Q: The target is a bacterial cyclophilin TM1367-like domain-containing protein.

Target sequence: MVRRITITAGKARFEARANRWGGEIYFAIPVEAGVETGACEVVQAGEIGYWPPGSAFCIFFGRTPASEGEEIRAASAVNIVGRIEGGLDELWNVPNGAKISLRELSESLG

Starting nanobody: QVQLVESGGGLVQAGGSLRLSCAASGRTSSIASMGWFRQAPGKERDIVAAIMDFDSFTYYADSVKGRFTISRDNAKNTVYLQMNSLKPEDTAVYYCNAEDEYYTTESDLFSWGQGTQVTVSS

The predicted pose of the binder on its target:
């Protein structure tokens, strides 16, 4: 099952198809940004990053082809922008090409 | 299970070109992505380039952008790395990688080839 991802910017609704890269799911978003101070190549499980080379929203939950040992490593530095609430095990069942939708979850604040 | 065999490495002078090939065999119908990594002596293995089936997105490390081109022939289950304007810093063992779209354990997540040596002399 695709987990709901909370975004704090705007009320825009966005749909995409997932790309899998080991323990990472990513997809392009209509945001352009460069590498920020504090960007990381090695990340923590459940972290959400923005990856400038692909203008991509990235969800990390396990080892990738770039990882050494048990570390979770992006292809290159990502801007950390958030973290998933909840468990990560179900993310391993998300196949390449799975439909992803993003939207603001305003009720969670109320 | 997927087996990967790299070829096309060798010794070349700086400024020269090489084309690496990586042929996949076995259970190839579930390959989601393929890419190239390299490891120089005393260094960790680094990504060089990757290509994804779904949206044909390609990624290149900054150190090779503009000089290397990754491509894929899906009919042959083969990925290529065209390496132009080679520099001594490109000297490394180059490894092909493939990711299965469906996997049974985390240890089955990635398949790696044995590697092919590229040596660039000045």
């Amino acid at each position: 099952m695709v987990r709901r991802i909370t975004i704090t910017a705007g009320k825009a609704r966005f749909e995409a198809r997932a790309n899998r890269w080991g323990g990472e799911i990513y997809f392009a978003i209509p945001v352009e940004a460069g590498v920020e101070t504090g960007a990381c190549e090695v990340v923590q499980a459940g972290e959400i990053g923005y990856w400038p080379p692909g203008s991509a929203f990235c969800i990390f939950f396990g080892r990738t082809p770039a990882s050494e040992g048990e570390e979770i490593r992006a292809a290159s530095a990502v801007n950390i922008v958030g973290r998933i609430e909840g468990g990560l095990d179900e993310l391993w069942n998300v196949p390449n090409g799975a439909k992803i939708s993003l939207r603001e979850l305003s009720e969670s604040l109320g | 299970q997927v087996q990967l065999v790299e070829s096309g490495g060798g010794l070349v002078q700086a400024g020269g070109s090489l084309r690496l090939s990586c042929a996949a065999s076995g259970r190839t119908s579930s390959i989601a992505s393929m890419g190239w990594f390299r490891q120089a002596p005393g260094k960790e293995r680094d990504i060089v380039a990757a290509i994804m089936d779904f949206d044909s997105f390609t990624y290149y490390a900054d150190s090779v952008k503009g000089r290397f081109t990754i491509s894929r022939d899906n009919a042959k289950n083969t990925v290529y790395l065209q390496m132009n304007s080679l520099k001594p810093e490109d000297t490394a063992v180059y490894y092909c990688n493939a990711e299965d779209e469906y996997y049974t354990t985390e240890s089955d997540l990635f398949s790696w080839g044995q590697g092919t040596q590229v040596t660039v002399s000045s």

A: Every structure and outcome here comes from computational prediction, with nothing measured in a lab.

Q: Numbering each chain sequentially, what do the binder substitutions A32T in CDR1 and Y103S and L109F in CDR3 do?

A: Predicted affinity is about the same, so the starting design remains the parent. T32 keeps alanine's contact with target N96. S103 loses tyrosine's packing and hydrogen bond with target W92, while F109 retains W92 and adds target G22. Losses and gains may cancel.

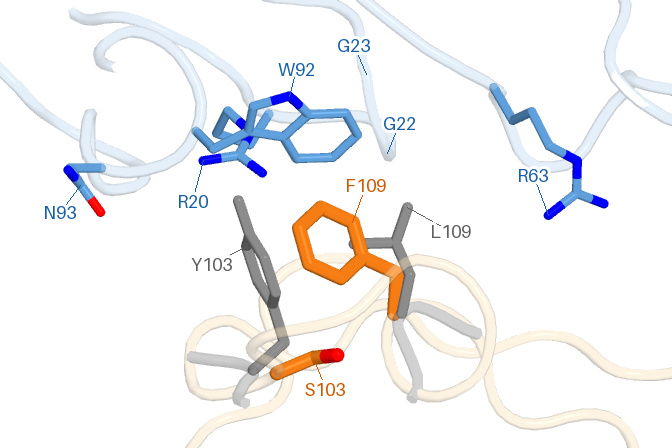
L109F and Y103S near target G22 and W92, with old side chains gray, new ones orange and target residues blue. In every panel, a dashed line is a polar contact in that particular model; a bond that most other predictions lack is treated as absent in the text.

Q: What about Y59D in CDR2?

A: This mutant is predicted to bind far worse. Tyrosine lies against target W51, P53 and A75, and a short, charged aspartate probably suits that nonpolar patch poorly. The mutant cannot be placed reliably, so its contacts are unknown.

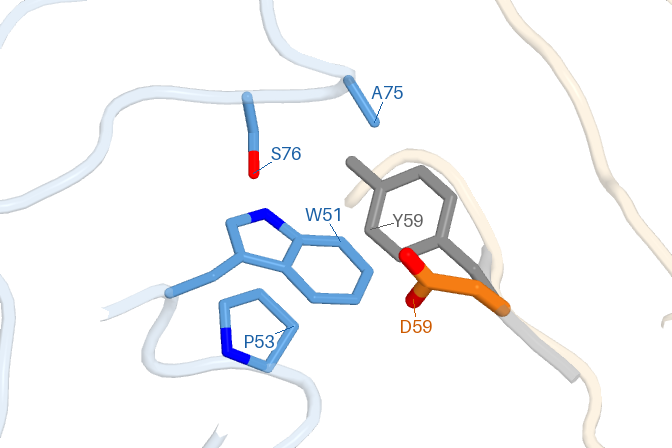
Y59D, overlaid on the parent's pose, near target W51, P53 and A75.

Q: And S33R in CDR1, with Y103F and F110Y in CDR3?

A: Together they are expected to hurt badly, and the binding geometry becomes uncertain. In the parent, S33 grazes target W21, Y103 hydrogen-bonds to target W92's backbone, and F110 rests on target G22 and R63 through P65. Arginine or the added hydroxyl might crowd these surfaces, but no single substitution can be blamed.

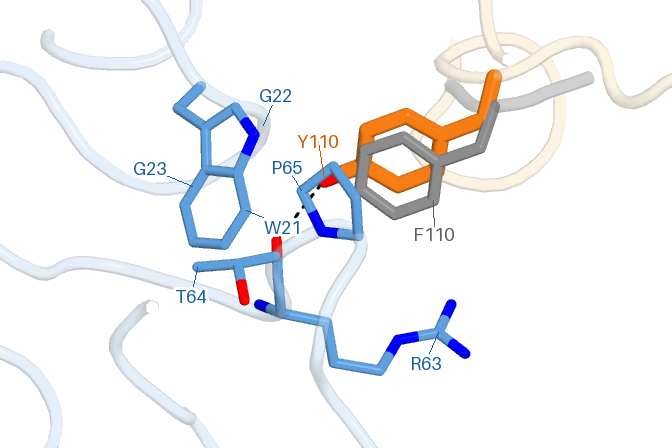
F110Y near target G22, R63, T64 and P65.

Q: How does F57Y in CDR2 fare?

A: Predicted affinity is lower. Phenylalanine contacts target W51 and G54, where an extra hydroxyl may be hard to accommodate, though there is no dependable mutant structure to show this.

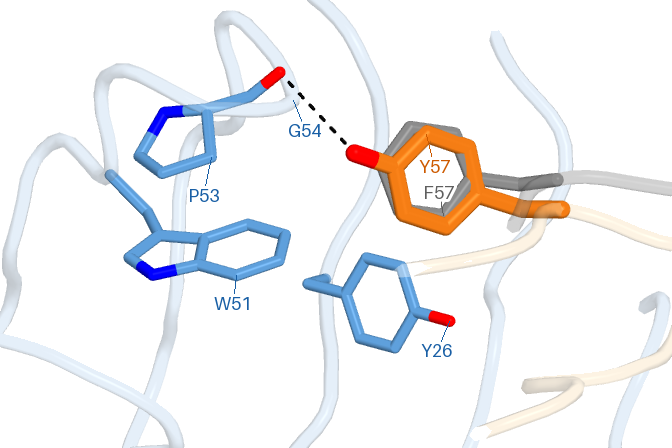
F57Y near target W51, P53 and G54.

Q: What does E106Y in CDR3 do?

A: It is expected to hurt. Glutamate lies against target W92, and a rigid ring may fit there less easily. The mutant's placement is too uncertain to tell.

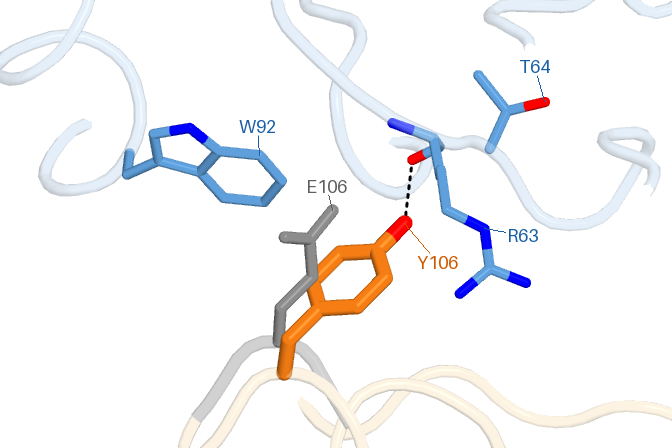
E106Y near target R63, T64 and W92.

Q: What about S33D?

A: Predicted binding hardly changes. Where serine skims target W21, aspartate hydrogen-bonds to target N96. However, binder A32 loses its contact with N96 and binder W112 leaves target P65, possibly offsetting the new bond.

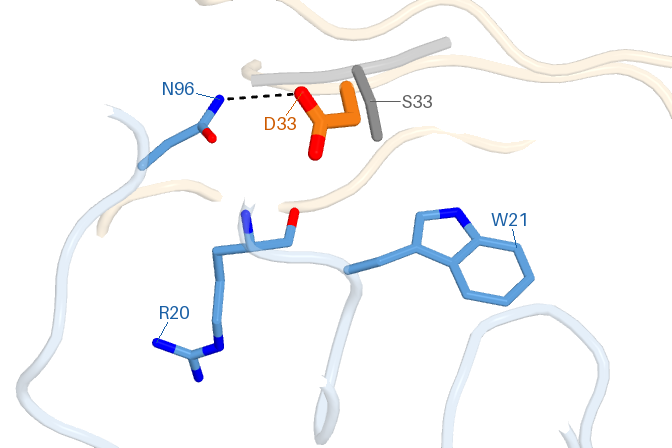
S33D near target R20, W21 and N96.

Q: And E99D in CDR3?

A: Predicted affinity is much higher, and this mutant becomes the parent. Both acids contact target W21 and hydrogen-bond to target G22's backbone. Elsewhere, binder E101 gains a hydrogen bond to target N96's backbone, while binder Y103 and W112 lose packing against target W92 and P65, respectively. Being one carbon shorter, aspartate may let the loop settle better, although the contacts do not fully explain so large a gain.

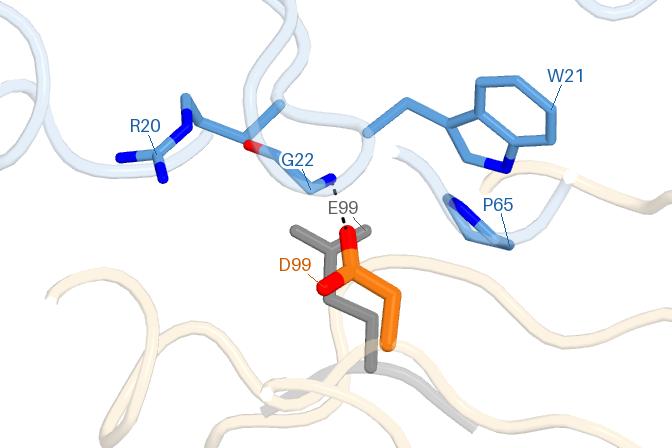
E99D near target W21, G22 and P65.

Q: What happens with A32S plus M52F and F54L in CDR2?

A: The combination is predicted to be neutral and is not kept. S32 adds a hydrogen bond to target R20's backbone, and F52 meets target W21 and Y26 just as methionine does. Position 54 shifts from target R17 and G97 to N19. Contacts seem to be rearranged without net benefit.

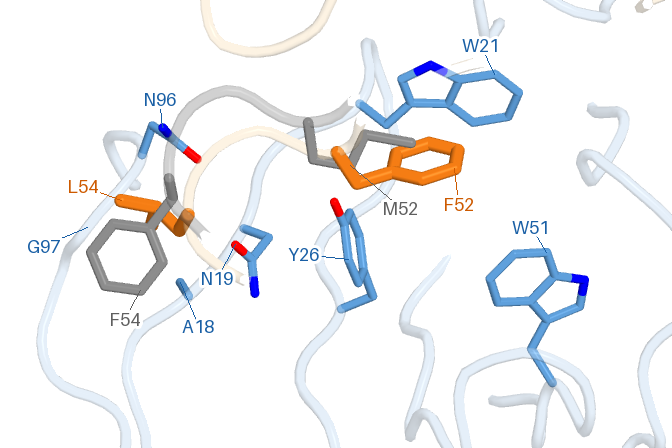
F54L and M52F near target N19, W21 and Y26.

Q: And F54L with E101G and Y103K in CDR3?

A: This mutant is predicted to bind better, so all three join the parent. L54 only brushes the area around target R17 and G97 where phenylalanine packs. G101 pairs its backbone with that of target N96, replacing glutamate's contacts there. K103 makes a backbone hydrogen bond to target R20, whereas the parent's tyrosine has no lasting contact, and binder Y102 now meets target P95. Glycine's flexibility may help the loop approach, but the credit belongs to the set.

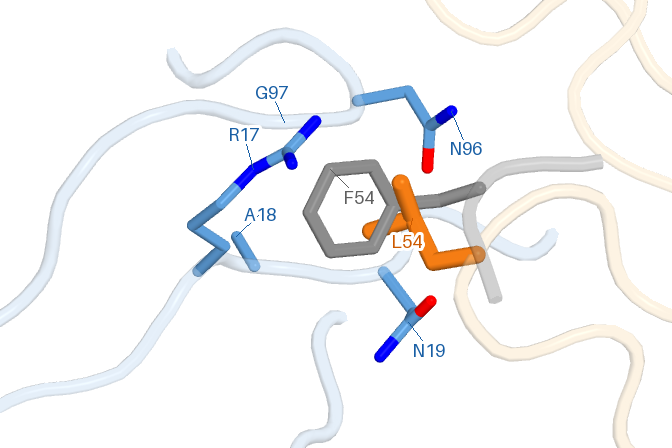
F54L near target R17, N19, N96 and G97.

Q: What does F57R do?

A: It is predicted to bind worse. Arginine hydrogen-bonds to target G54's backbone but gives up the ring's packing against target W51, P53 and G54. That bond may not repay the cost of bringing a charge beside a nonpolar surface.

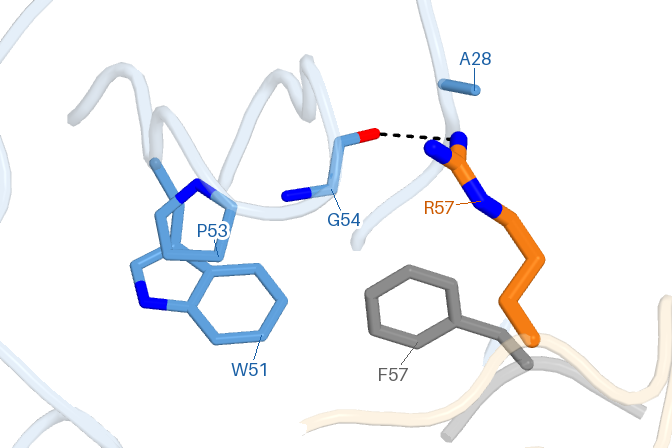
F57R near target W51, P53 and G54.

Q: How about A32F with T105Y and E106T in CDR3?

A: Predicted affinity drops. F32 reaches target R20 as well as N96, but positions 105 and 106 lose touch with target W92. The hydrogen bonds from binder G101 to target N96 and binder K103 to target R20 also disappear, with G101 bonding to R20 instead. Added bulk may displace CDR3, though the cause is not isolated.

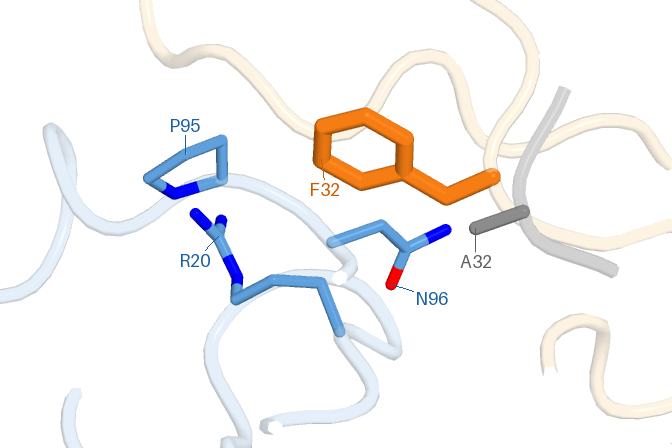
A32F near target R20, P95 and N96.

Q: And F57G?

A: Predicted affinity holds about level, and the parent stays. Glycine loses the contacts with target W51, P53 and G54, so the ring appears dispensable. Tyrosine and arginine therefore probably suffer from what they introduce, a large side chain with a polar end, more than from lost packing.

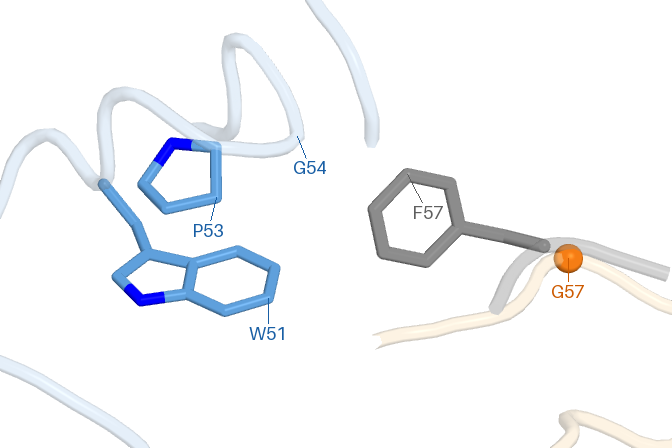
F57G near target W51, P53 and G54.

Q: What about L54N?

A: It is expected to make little difference, so leucine remains. Asparagine replaces glancing contacts with hydrogen bonds to target N19, N96 and the backbone of A18. Polar groups must give up water to form such bonds, which may cancel the benefit.

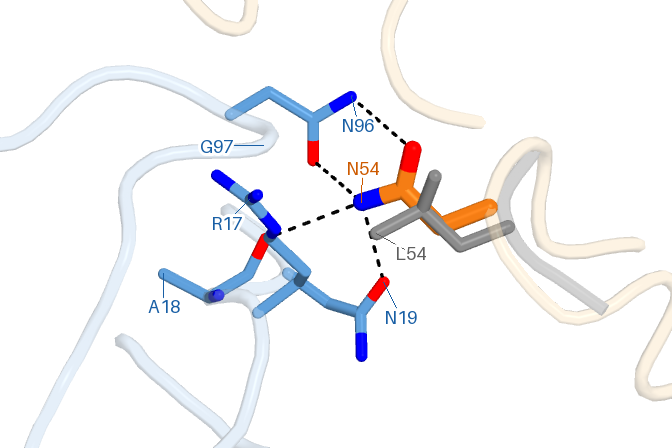
L54N near target A18, N19 and N96.

Q: What does D99G do?

A: The mutant is predicted to bind about as well as the parent, which keeps D99. Glycine loses both the packing against target W21 and the hydrogen bond to target G22. This suggests that E99D's gain owes more to removing an ill-fitting glutamate than to aspartate's own contacts.

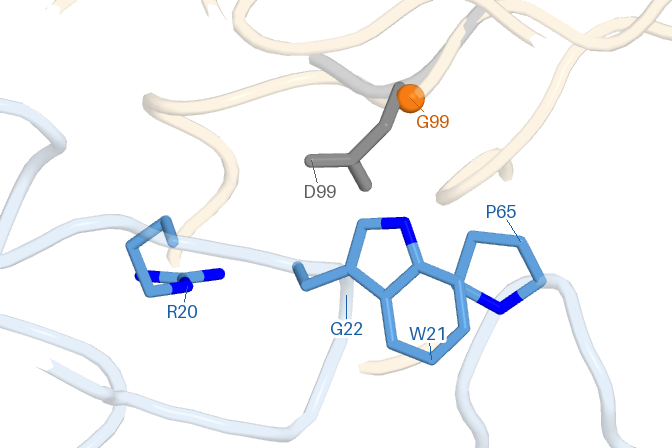
D99G near target W21, G22 and P65.

Q: And S33A?

A: It is expected to help, and it joins the parent. Serine at this stage hydrogen-bonds to target W21, whereas alanine only touches it lightly, so the contacts alone do not explain the gain. Perhaps shielding a polar group from water here costs more than its bond returns, which would also fit the lack of benefit from S33D.

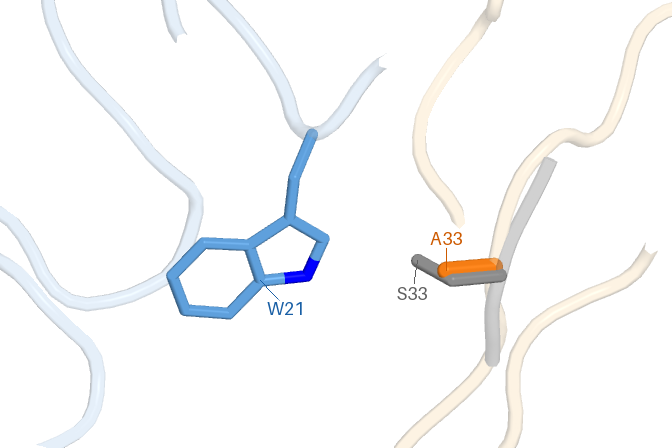
S33A beside target W21.

Q: What about A32S alone?

A: Predicted affinity is essentially unchanged, so alanine stays. Alanine contacts target R20 and N96, while serine keeps N96 and hydrogen-bonds to R20's backbone, apparently an even trade.

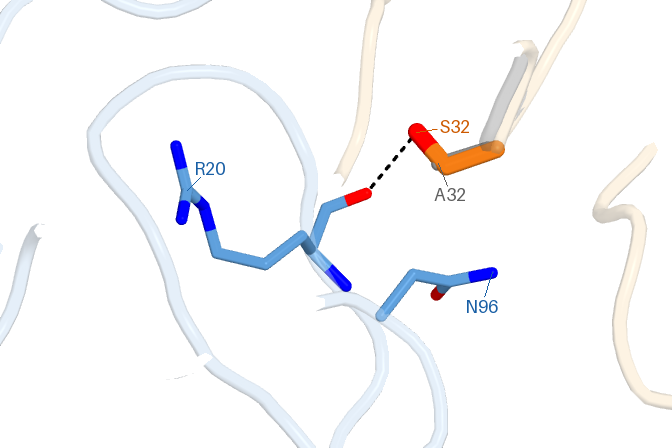
A32S near target R20 and N96.

Q: Which design is best overall?

A: The one carrying S33A, F54L, E99D, E101G and Y103K. It is predicted to bind far better than the starting nanobody, with a confidently modelled interface.

Its sequence is: QVQLVESGGGLVQAGGSLRLSCAASGRTSSIAAMGWFRQAPGKERDIVAAIMDLDSFTYYADSVKGRFTISRDNAKNTVYLQMNSLKPEDTAVYYCNADDGYKTTESDLFSWGQGTQVTVSS

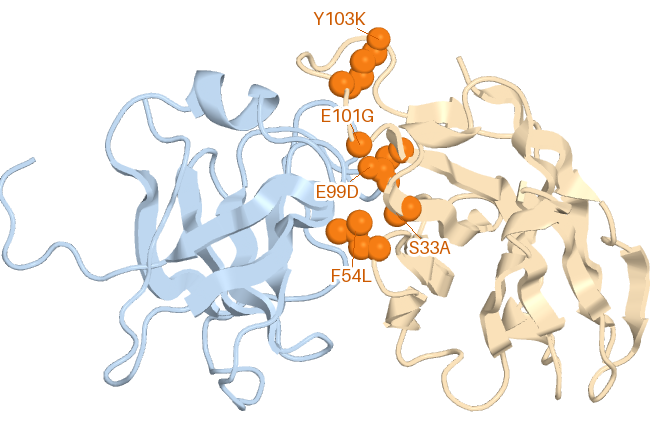
The whole final complex, with the target pale blue, the binder pale orange and side chains that differ from the start as orange spheres.

Q: What does this target want from a binder?

A: The predictions favor keeping binder Y59 against target W51, P53 and A75, and binder E106 beside target W92. Binder M52 covers target W21 and Y26, while binder F37 and F110 meet target P65, though their individual contributions are untested.

Near target W21, the predictions prefer compact binder side chains: alanine at 33, and aspartate or even glycine at 99. They also favor L54, G101 and K103 as a set, with CDR3's backbone bonding to target N96 and R20.

On the binder, they disfavor glutamate at 99, aspartate at 59, tyrosine at 106, and tyrosine or arginine at 57, where phenylalanine or glycine is tolerated. Extra side-chain hydrogen bonds at 32, 33 or 54 bring no predicted gain, so fit appears to matter more than adding polar contacts.